Minibinder substitutions against a SUKH-3 immunity protein

The target is the SUKH-3 immunity protein from Actinokineospora globicatena.

Target sequence: MRESYVWAPQTFEVLRAVGWTSDRAVDTARWEAEIGAGGFTIGDPTFEPTRRFLAEFGDLEVDDHGPGIPKGCIWFTIAPLAIWRRAASAVRTAERLGVNQVYPIGHVQGHAILVMSDEGEVYVDWGPGHANLGSEREAIARLIQGDPVSVFNPRPS

Starting binder sequence: SREKREIAKTIKSFSPEQKKVFQEIFDLIMEGNWKKAYKIKLKHKDDPKLYDLVDKIFAHPFELIKIYLKKVIEYALADKDDEDELNN

In silico complex, binder last:
Amino acid sequence: MRESYVWAPQTFEVLRAVGWTSDRAVDTARWEAEIGAGGFTIGDPTFEPTRRFLAEFGDLEVDDHGPGIPKGCIWFTIAPLAIWRRAASAVRTAERLGVNQVYPIGHVQGHAILVMSDEGEVYVDWGPGHANLGSEREAIARLIQGDPVSVFNPRPS
Amino acid sequence: SREKREIAKTIKSFSPEQKKVFQEIFDLIMEGNWKKAYKIKLKHKDDPKLYDLVDKIFAHPFELIKIYLKKVIEYALADKDDEDELNN
Repeated sequence: MRESYVWAPQTFEVLRAVGWTSDRAVDTARWEAEIGAGGFTIGDPTFEPTRRFLAEFGDLEVDDHGPGIPKGCIWFTIAPLAIWRRAASAVRTAERLGVNQVYPIGHVQGHAILVMSDEGEVYVDWGPGHANLGSEREAIARLIQGDPVSVFNPRPS
Repeated sequence: SREKREIAKTIKSFSPEQKKVFQEIFDLIMEGNWKKAYKIKLKHKDDPKLYDLVDKIFAHPFELIKIYLKKVIEYALADKDDEDELNN
């Protein structure tokens, strides 16, 4: 099922500038091979949201900065191999998020991790706290808009 | 808070050169130029006190840096204290 999500015009312009197209479908084979080598289960329906997300957005980098540019965008990269390399590391993140399983999909600001849950939800995890950014395209829109604090859910302590 | 006090203490302990680099990184972060700030961070991997503090700042969402850390950092860079800010 193709997404019916409608991009805000400014978000659309940012996406186009970094190479996104409505029919984007890049080859995910190399990411799948490395993710699987790290012990993640990739031959299961739980991986399908991640595969779909990486096909549409993989390798995109958004770095919106500078005077006169709206400050709704922050630096993020859809680069699943840039964070964990082993499934054991993902277990702790999944527990912290309250989900069954997560897969690596990228990072924010060179530090916070982006993950996809088995249910198709995108999370950003800063360590001290995290946010559910919603589904695939909705999450991308929120990252570009730069408002992860509005959904921020700090760790209990 | 303990975190704010540790950050302020580290900044005040910086040499003039370390403070200049940290100021440059912080200014870039506040402008939203995270990638350029990150590249400067990497150039200083051999300075653990500076690198570790910058890395700690990078571990915060941008909005939290603006809300919680900005004043503490600015005051520490100016060699000042604000007890209300340090205690929150």

All structures here are modeled, and every outcome is a prediction drawn from them rather than a measurement.

K35Y+Y38F+E63Y+L64D is predicted to bind far worse than the starting design. In the binder's third helix, K35 forms a salt bridge with target E61 and lies against W75, while Y38 packs against target W75 and G110. Binder positions 63 and 64 have no stable contacts. The mutant cannot be placed reliably, and losing the lysine's charge is one plausible cause.

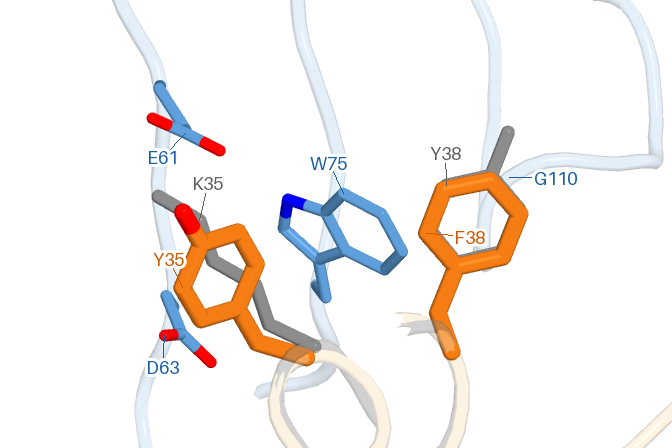
K35Y and Y38F laid onto the earlier pose near target E61, D63, W75 and G110, with old side chains gray, new ones orange and target residues blue. The close-ups each come from a single predicted structure, whose polar contacts are dashed; the description keeps to bonds found in a majority of the models.

M30Q+W34R+K36E+A59S also ranks far below the start, with no dependable binding mode. Binder W34 ordinarily rests on target Q109, and A59, in the fourth helix, on target H111, while M30 and K36 make no lasting contact. Both contacting side chains become more polar, which may weaken their packing.

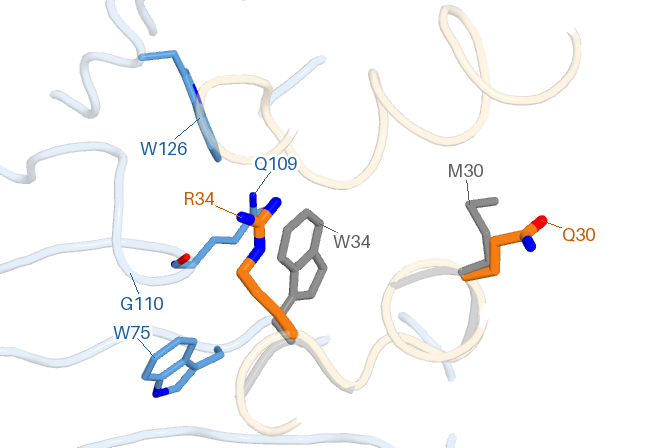
W34R and M30Q laid onto the earlier pose near target W75, Q109, G110 and W126.

P61Q+L64N ranks lower than the start. Binder P61 sits in the loop before the fifth helix and packs against target W126. Glutamine gives up that rigid, nonpolar ring, and asparagine could destabilize the helix at position 64, but the mutant's placement is too uncertain to tell.

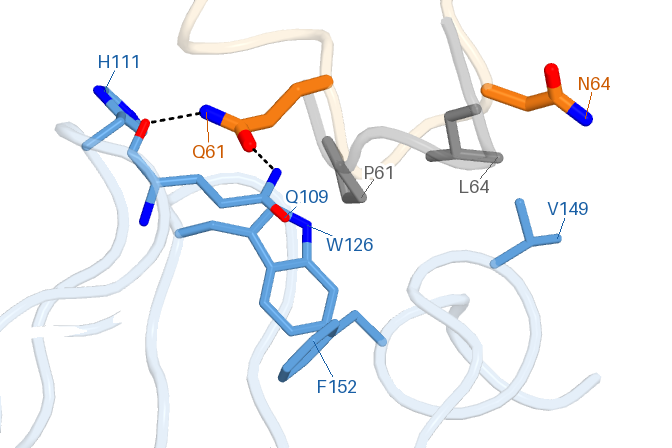
P61Q and L64N near target Q109, H111, W126 and F152.

With E31K+K35L+D55A+L64R, predicted binding is much worse. Of the original binder residues, only K35 makes substantial contact, with D55 just grazing target H111. No reliable complex emerges. Leucine keeps a greasy chain for target W75 but cannot pair with target E61, which may contribute.

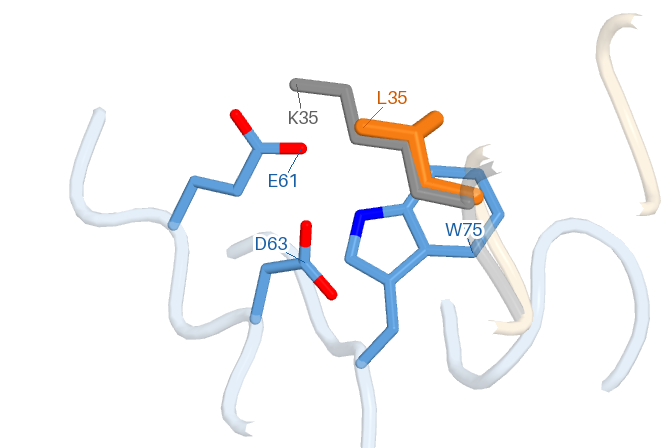
K35L laid onto the earlier pose near target E61, D63 and W75.

G32S+E63R ranks far lower, and its position on the target is unresolved. Binder G32, in a loop, only brushes target D64 and H65, and binder E63 has no stable partner, so the contacts do not explain the drop. The starting design remains the running best.

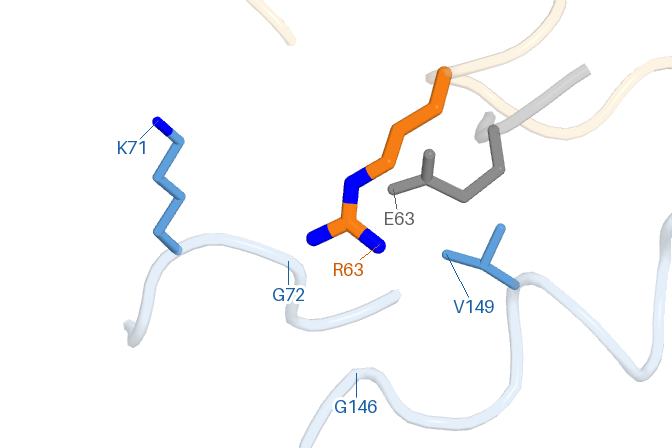
E63R near target K71, G72, G146 and V149.

E31D+W34F+D55S+H60Y is predicted to bind far better and becomes the running best. The binder shifts on the target. F34 packs against target W75, where the tryptophan rested on Q109. In the loop, H60 only skimmed target W126, but Y60 packs against P128 and F152 and makes a backbone hydrogen bond to Q109. Binder F58 and F62 gain backbone hydrogen bonds to Q109 too, while D31 and S55 have no stable contacts.

A smaller ring at 34 may let the binder settle, and tyrosine seems suited to the nonpolar rings of target P128 and F152. None of the substitutions is isolated, and all four carry forward.

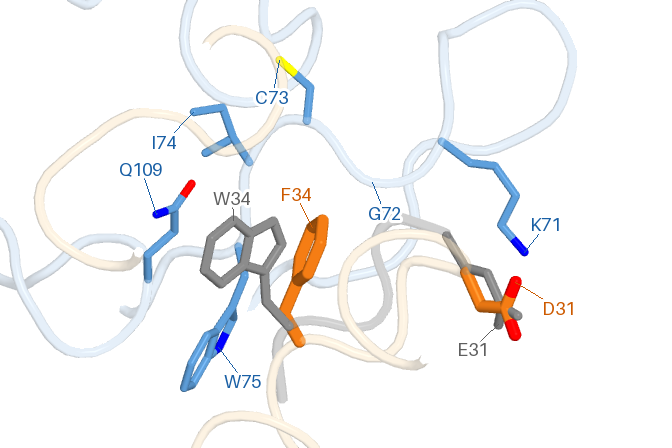
W34F and E31D near target K71, W75 and Q109.

F58I+P61N falls far below the new running best and yields no trustworthy pose. Binder F58 had the backbone hydrogen bond to target Q109, and P61 lay against target W126 and F152. Asparagine is a poor match for those aromatic faces, and either substitution could reshape the backbone that meets Q109.

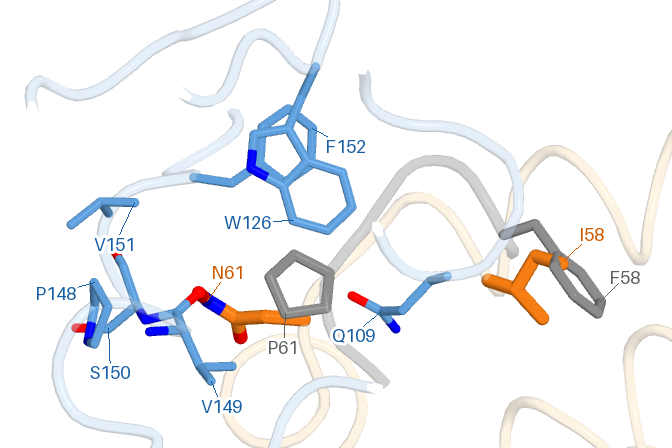
P61N and F58I near target Q109, W126, V151 and F152.

For K35F+A59L+Y60V+E63D, the prediction is much worse binding, with no settled placement. In the running best, binder K35 bridges to target E61 and D63, A59 fits against target H111 and P128, and binder E63 touches target P148. The mutant removes the positive charge, enlarges the alanine and takes away the Y60 ring, any of which could be costly.

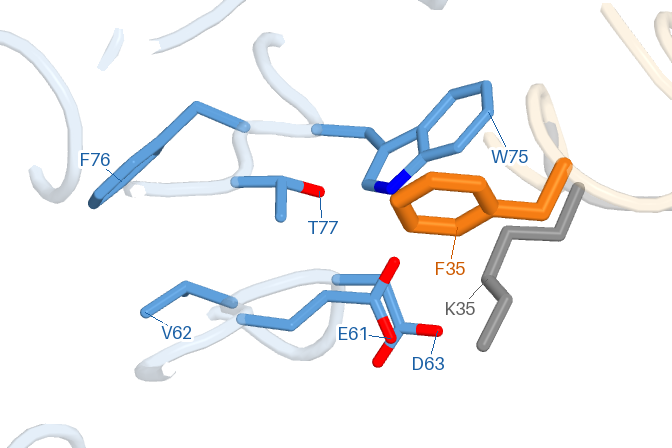
K35F laid onto the earlier pose near target E61, D63 and W75.

F34W+Y60H, which restores two starting residues, ranks lower than the running best. The binder shifts: W34 leaves target W75 for Q109 and makes a backbone hydrogen bond to target D64, while H60 trades the tyrosine's contacts for a glancing touch on W126. Binder F58 and F62 lose their bonds to Q109, and P61 loses target F152.

New contacts from binder K35, F58 and P61 to target D64, H111 and V151, respectively, apparently do not compensate. Since D31 and S55 are still present, the comparison supports a role for F34, Y60 or both in the earlier gain.

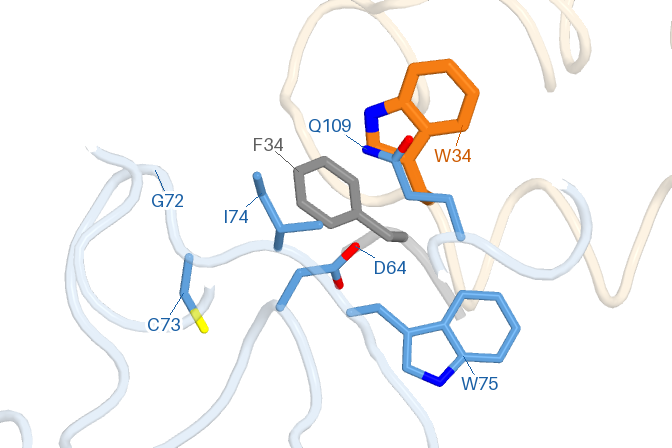
F34W near target D64, W75 and Q109.

F58W+F62S is predicted to bind much worse. Binder W58 hydrogen bonds to the backbone of target Q109 and packs against H111, which binder A59 no longer contacts. At position 62, in the fifth helix, serine loses the phenylalanine's packing and backbone bond with Q109 and only grazes it and C73. The larger ring may displace A59, while serine probably leaves too little surface to pack.

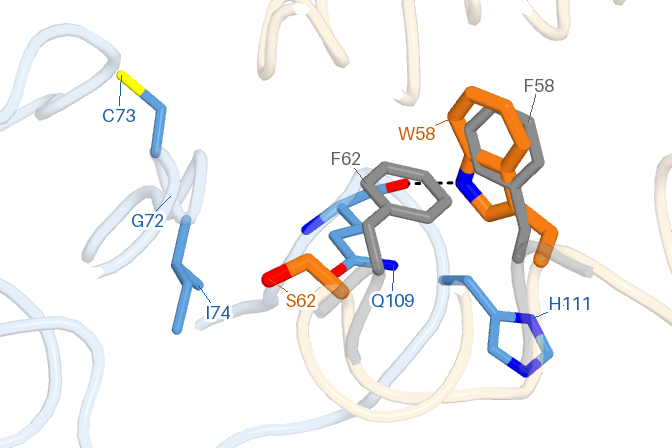
F58W and F62S near target C73, Q109 and H111.

G32T+F34W+Y38S+A59L ranks far lower and cannot be positioned with confidence. Binder G32 has no stable contact here, but F34 and Y38 both lie against target W75. Enlarging one ring and removing the other probably disrupts that packing, and leucine at 59 may crowd target H111 and P128.

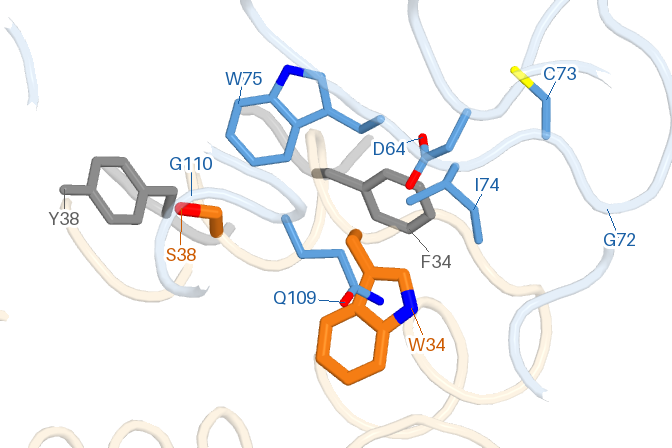
F34W and Y38S near target W75, Q109 and G110.

Predicted binding is also far worse for F34L+Y38Q+Y60W+F62H, which has no reliable pose. The binder loses both rings on target W75, and the rings that met target P128, F152 and Q109 change in size or polarity. The damage could come from either patch.

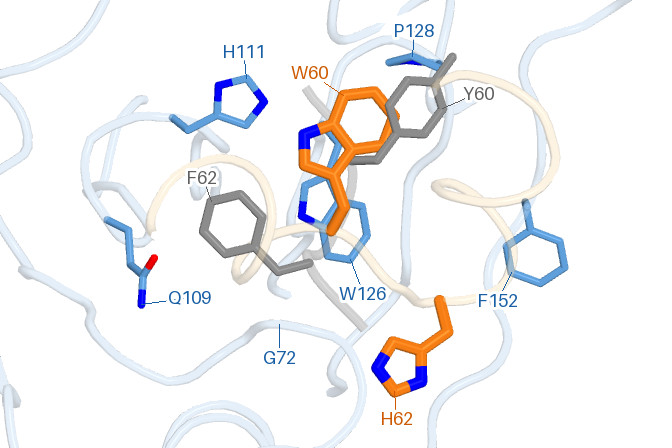
Y60W and F62H near target Q109, W126, P128 and F152.

Y60S+F62T ranks well below the running best, by a large margin, and its placement is uncertain. Both original binder residues bond to target Q109 through the backbone, which small polar residues could in principle still do. The result suggests that ring packing, Y60 on target P128 and F152 or F62 on Q109, helps hold that backbone in place.

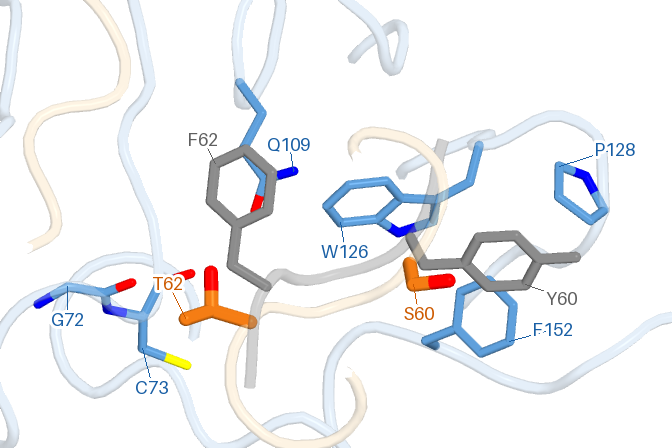
Y60S and F62T laid onto the earlier pose near target Q109, P128 and F152.

F62W+L64H is predicted to bind far worse. Binder W62 keeps the backbone hydrogen bond to target Q109 but packs against G72 instead. Binder L64 rested on target P148 and F152, whereas H64 hardly reaches F152. Keeping the hydrogen bond seems insufficient when the nonpolar packing around it changes.

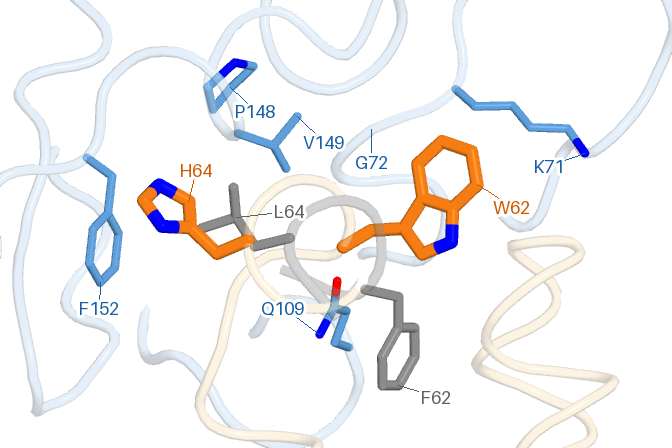
F62W and L64H near target G72, Q109, P148 and F152.

K35A+A59V+F62N+K66R ranks much lower, leaving no credible model of the complex. Binder K66 has no stable contact, so the likelier causes are the lost salt bridges to target E61 and D63, a branched side chain against target H111 and P128, and the missing ring on target Q109.

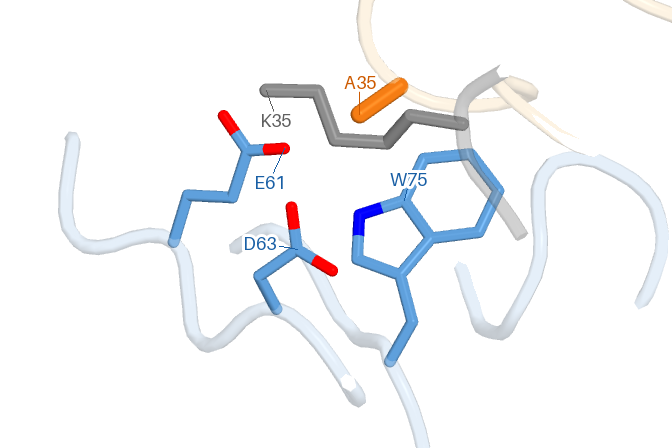
K35A near target E61, D63 and W75.

F34Y+Y68R is predicted to bind better and becomes the running best. Binder Y34 packs against target W75 as phenylalanine did, adding a hydroxyl to the same ring. Position 68, in the fifth helix, has no stable target contact before or after. These contacts do not account for the gain, and both substitutions carry forward.

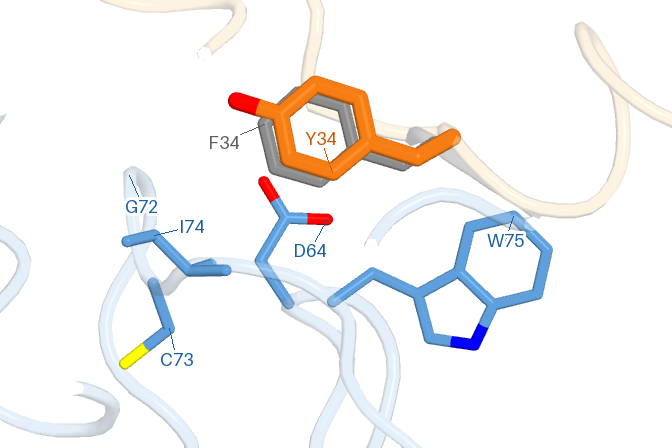
F34Y near target D64, C73 and W75.

Against this running best, R5K+A59T+Y60S+F62V ranks far lower and has no dependable pose. Binder R5, in the first helix, makes no lasting contact. The other substitutions enlarge A59 and strip the rings from Y60 and F62, probably undoing the fit against target Q109, H111, P128 and F152.

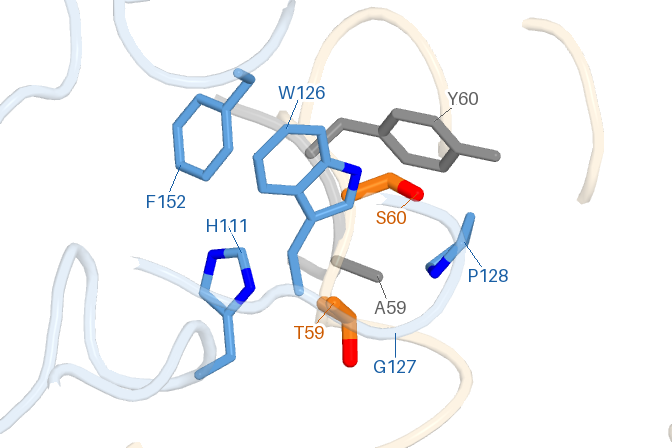
A59T and Y60S near target H111, W126, P128 and F152.

F58Y+A59W+P61Y+E63Q is predicted to bind much worse, and its placement is again unresolved. Large rings replace binder A59, which met target H111 and P128, and P61, which met W126 and F152. Crowding or a loosened loop could explain this, though the milder changes at binder F58, bonded to target Q109, and E63, touching P148, may contribute.

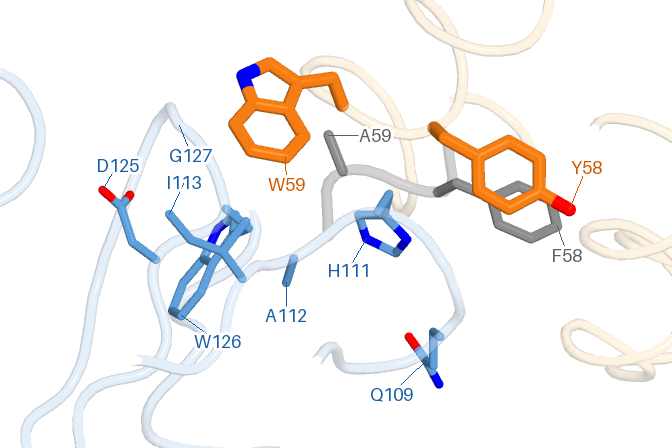
A59W and F58Y near target Q109, H111 and W126.

The best design overall carries E31D+W34Y+D55S+H60Y+Y68R. It ranks far higher than the start, and its interface is modeled with confidence.

Final binder sequence: SREKREIAKTIKSFSPEQKKVFQEIFDLIMDGNYKKAYKIKLKHKDDPKLYDLVSKIFAYPFELIKIRLKKVIEYALADKDDEDELNN

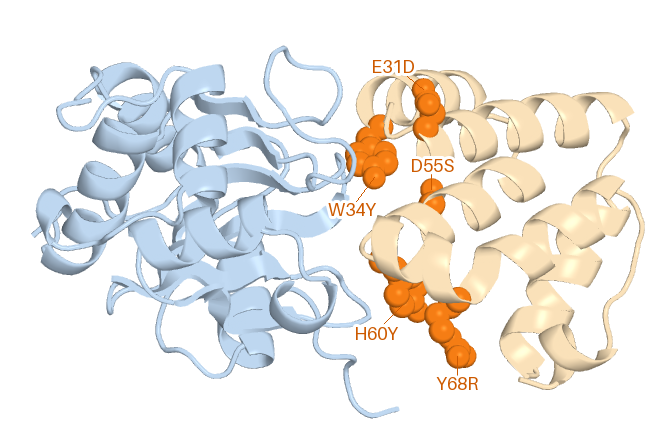
The final complex, with the target pale blue, the binder pale orange and side chains that differ from the start as orange spheres.

The predictions favor a binder that covers two patches. At the first, binder positions 34 and 38 present single aromatic rings to target W75, with tyrosine at both in the best design, and K35 supplies a positive charge for target E61 and D63. Nearby, binder N33 rests on target H65, and D31 forms a salt bridge with target K71 in the final model.

At the second, binder F58, Y60 and F62 make backbone hydrogen bonds to target Q109. The favored side chains are a small alanine at 59 against target H111 and P128, tyrosine at 60 against P128 and F152, proline at 61 against W126 and F152, and phenylalanine at 62 against Q109. Binder E63 and the nonpolar L64 cover target P148, with L64 also reaching F152.

The predictions argue against removing the charge at 35, enlarging A59, replacing P61, making L64 polar, or swapping the interface rings for small residues or tryptophan. Every mutant changes several positions, so these preferences are inferred from combinations.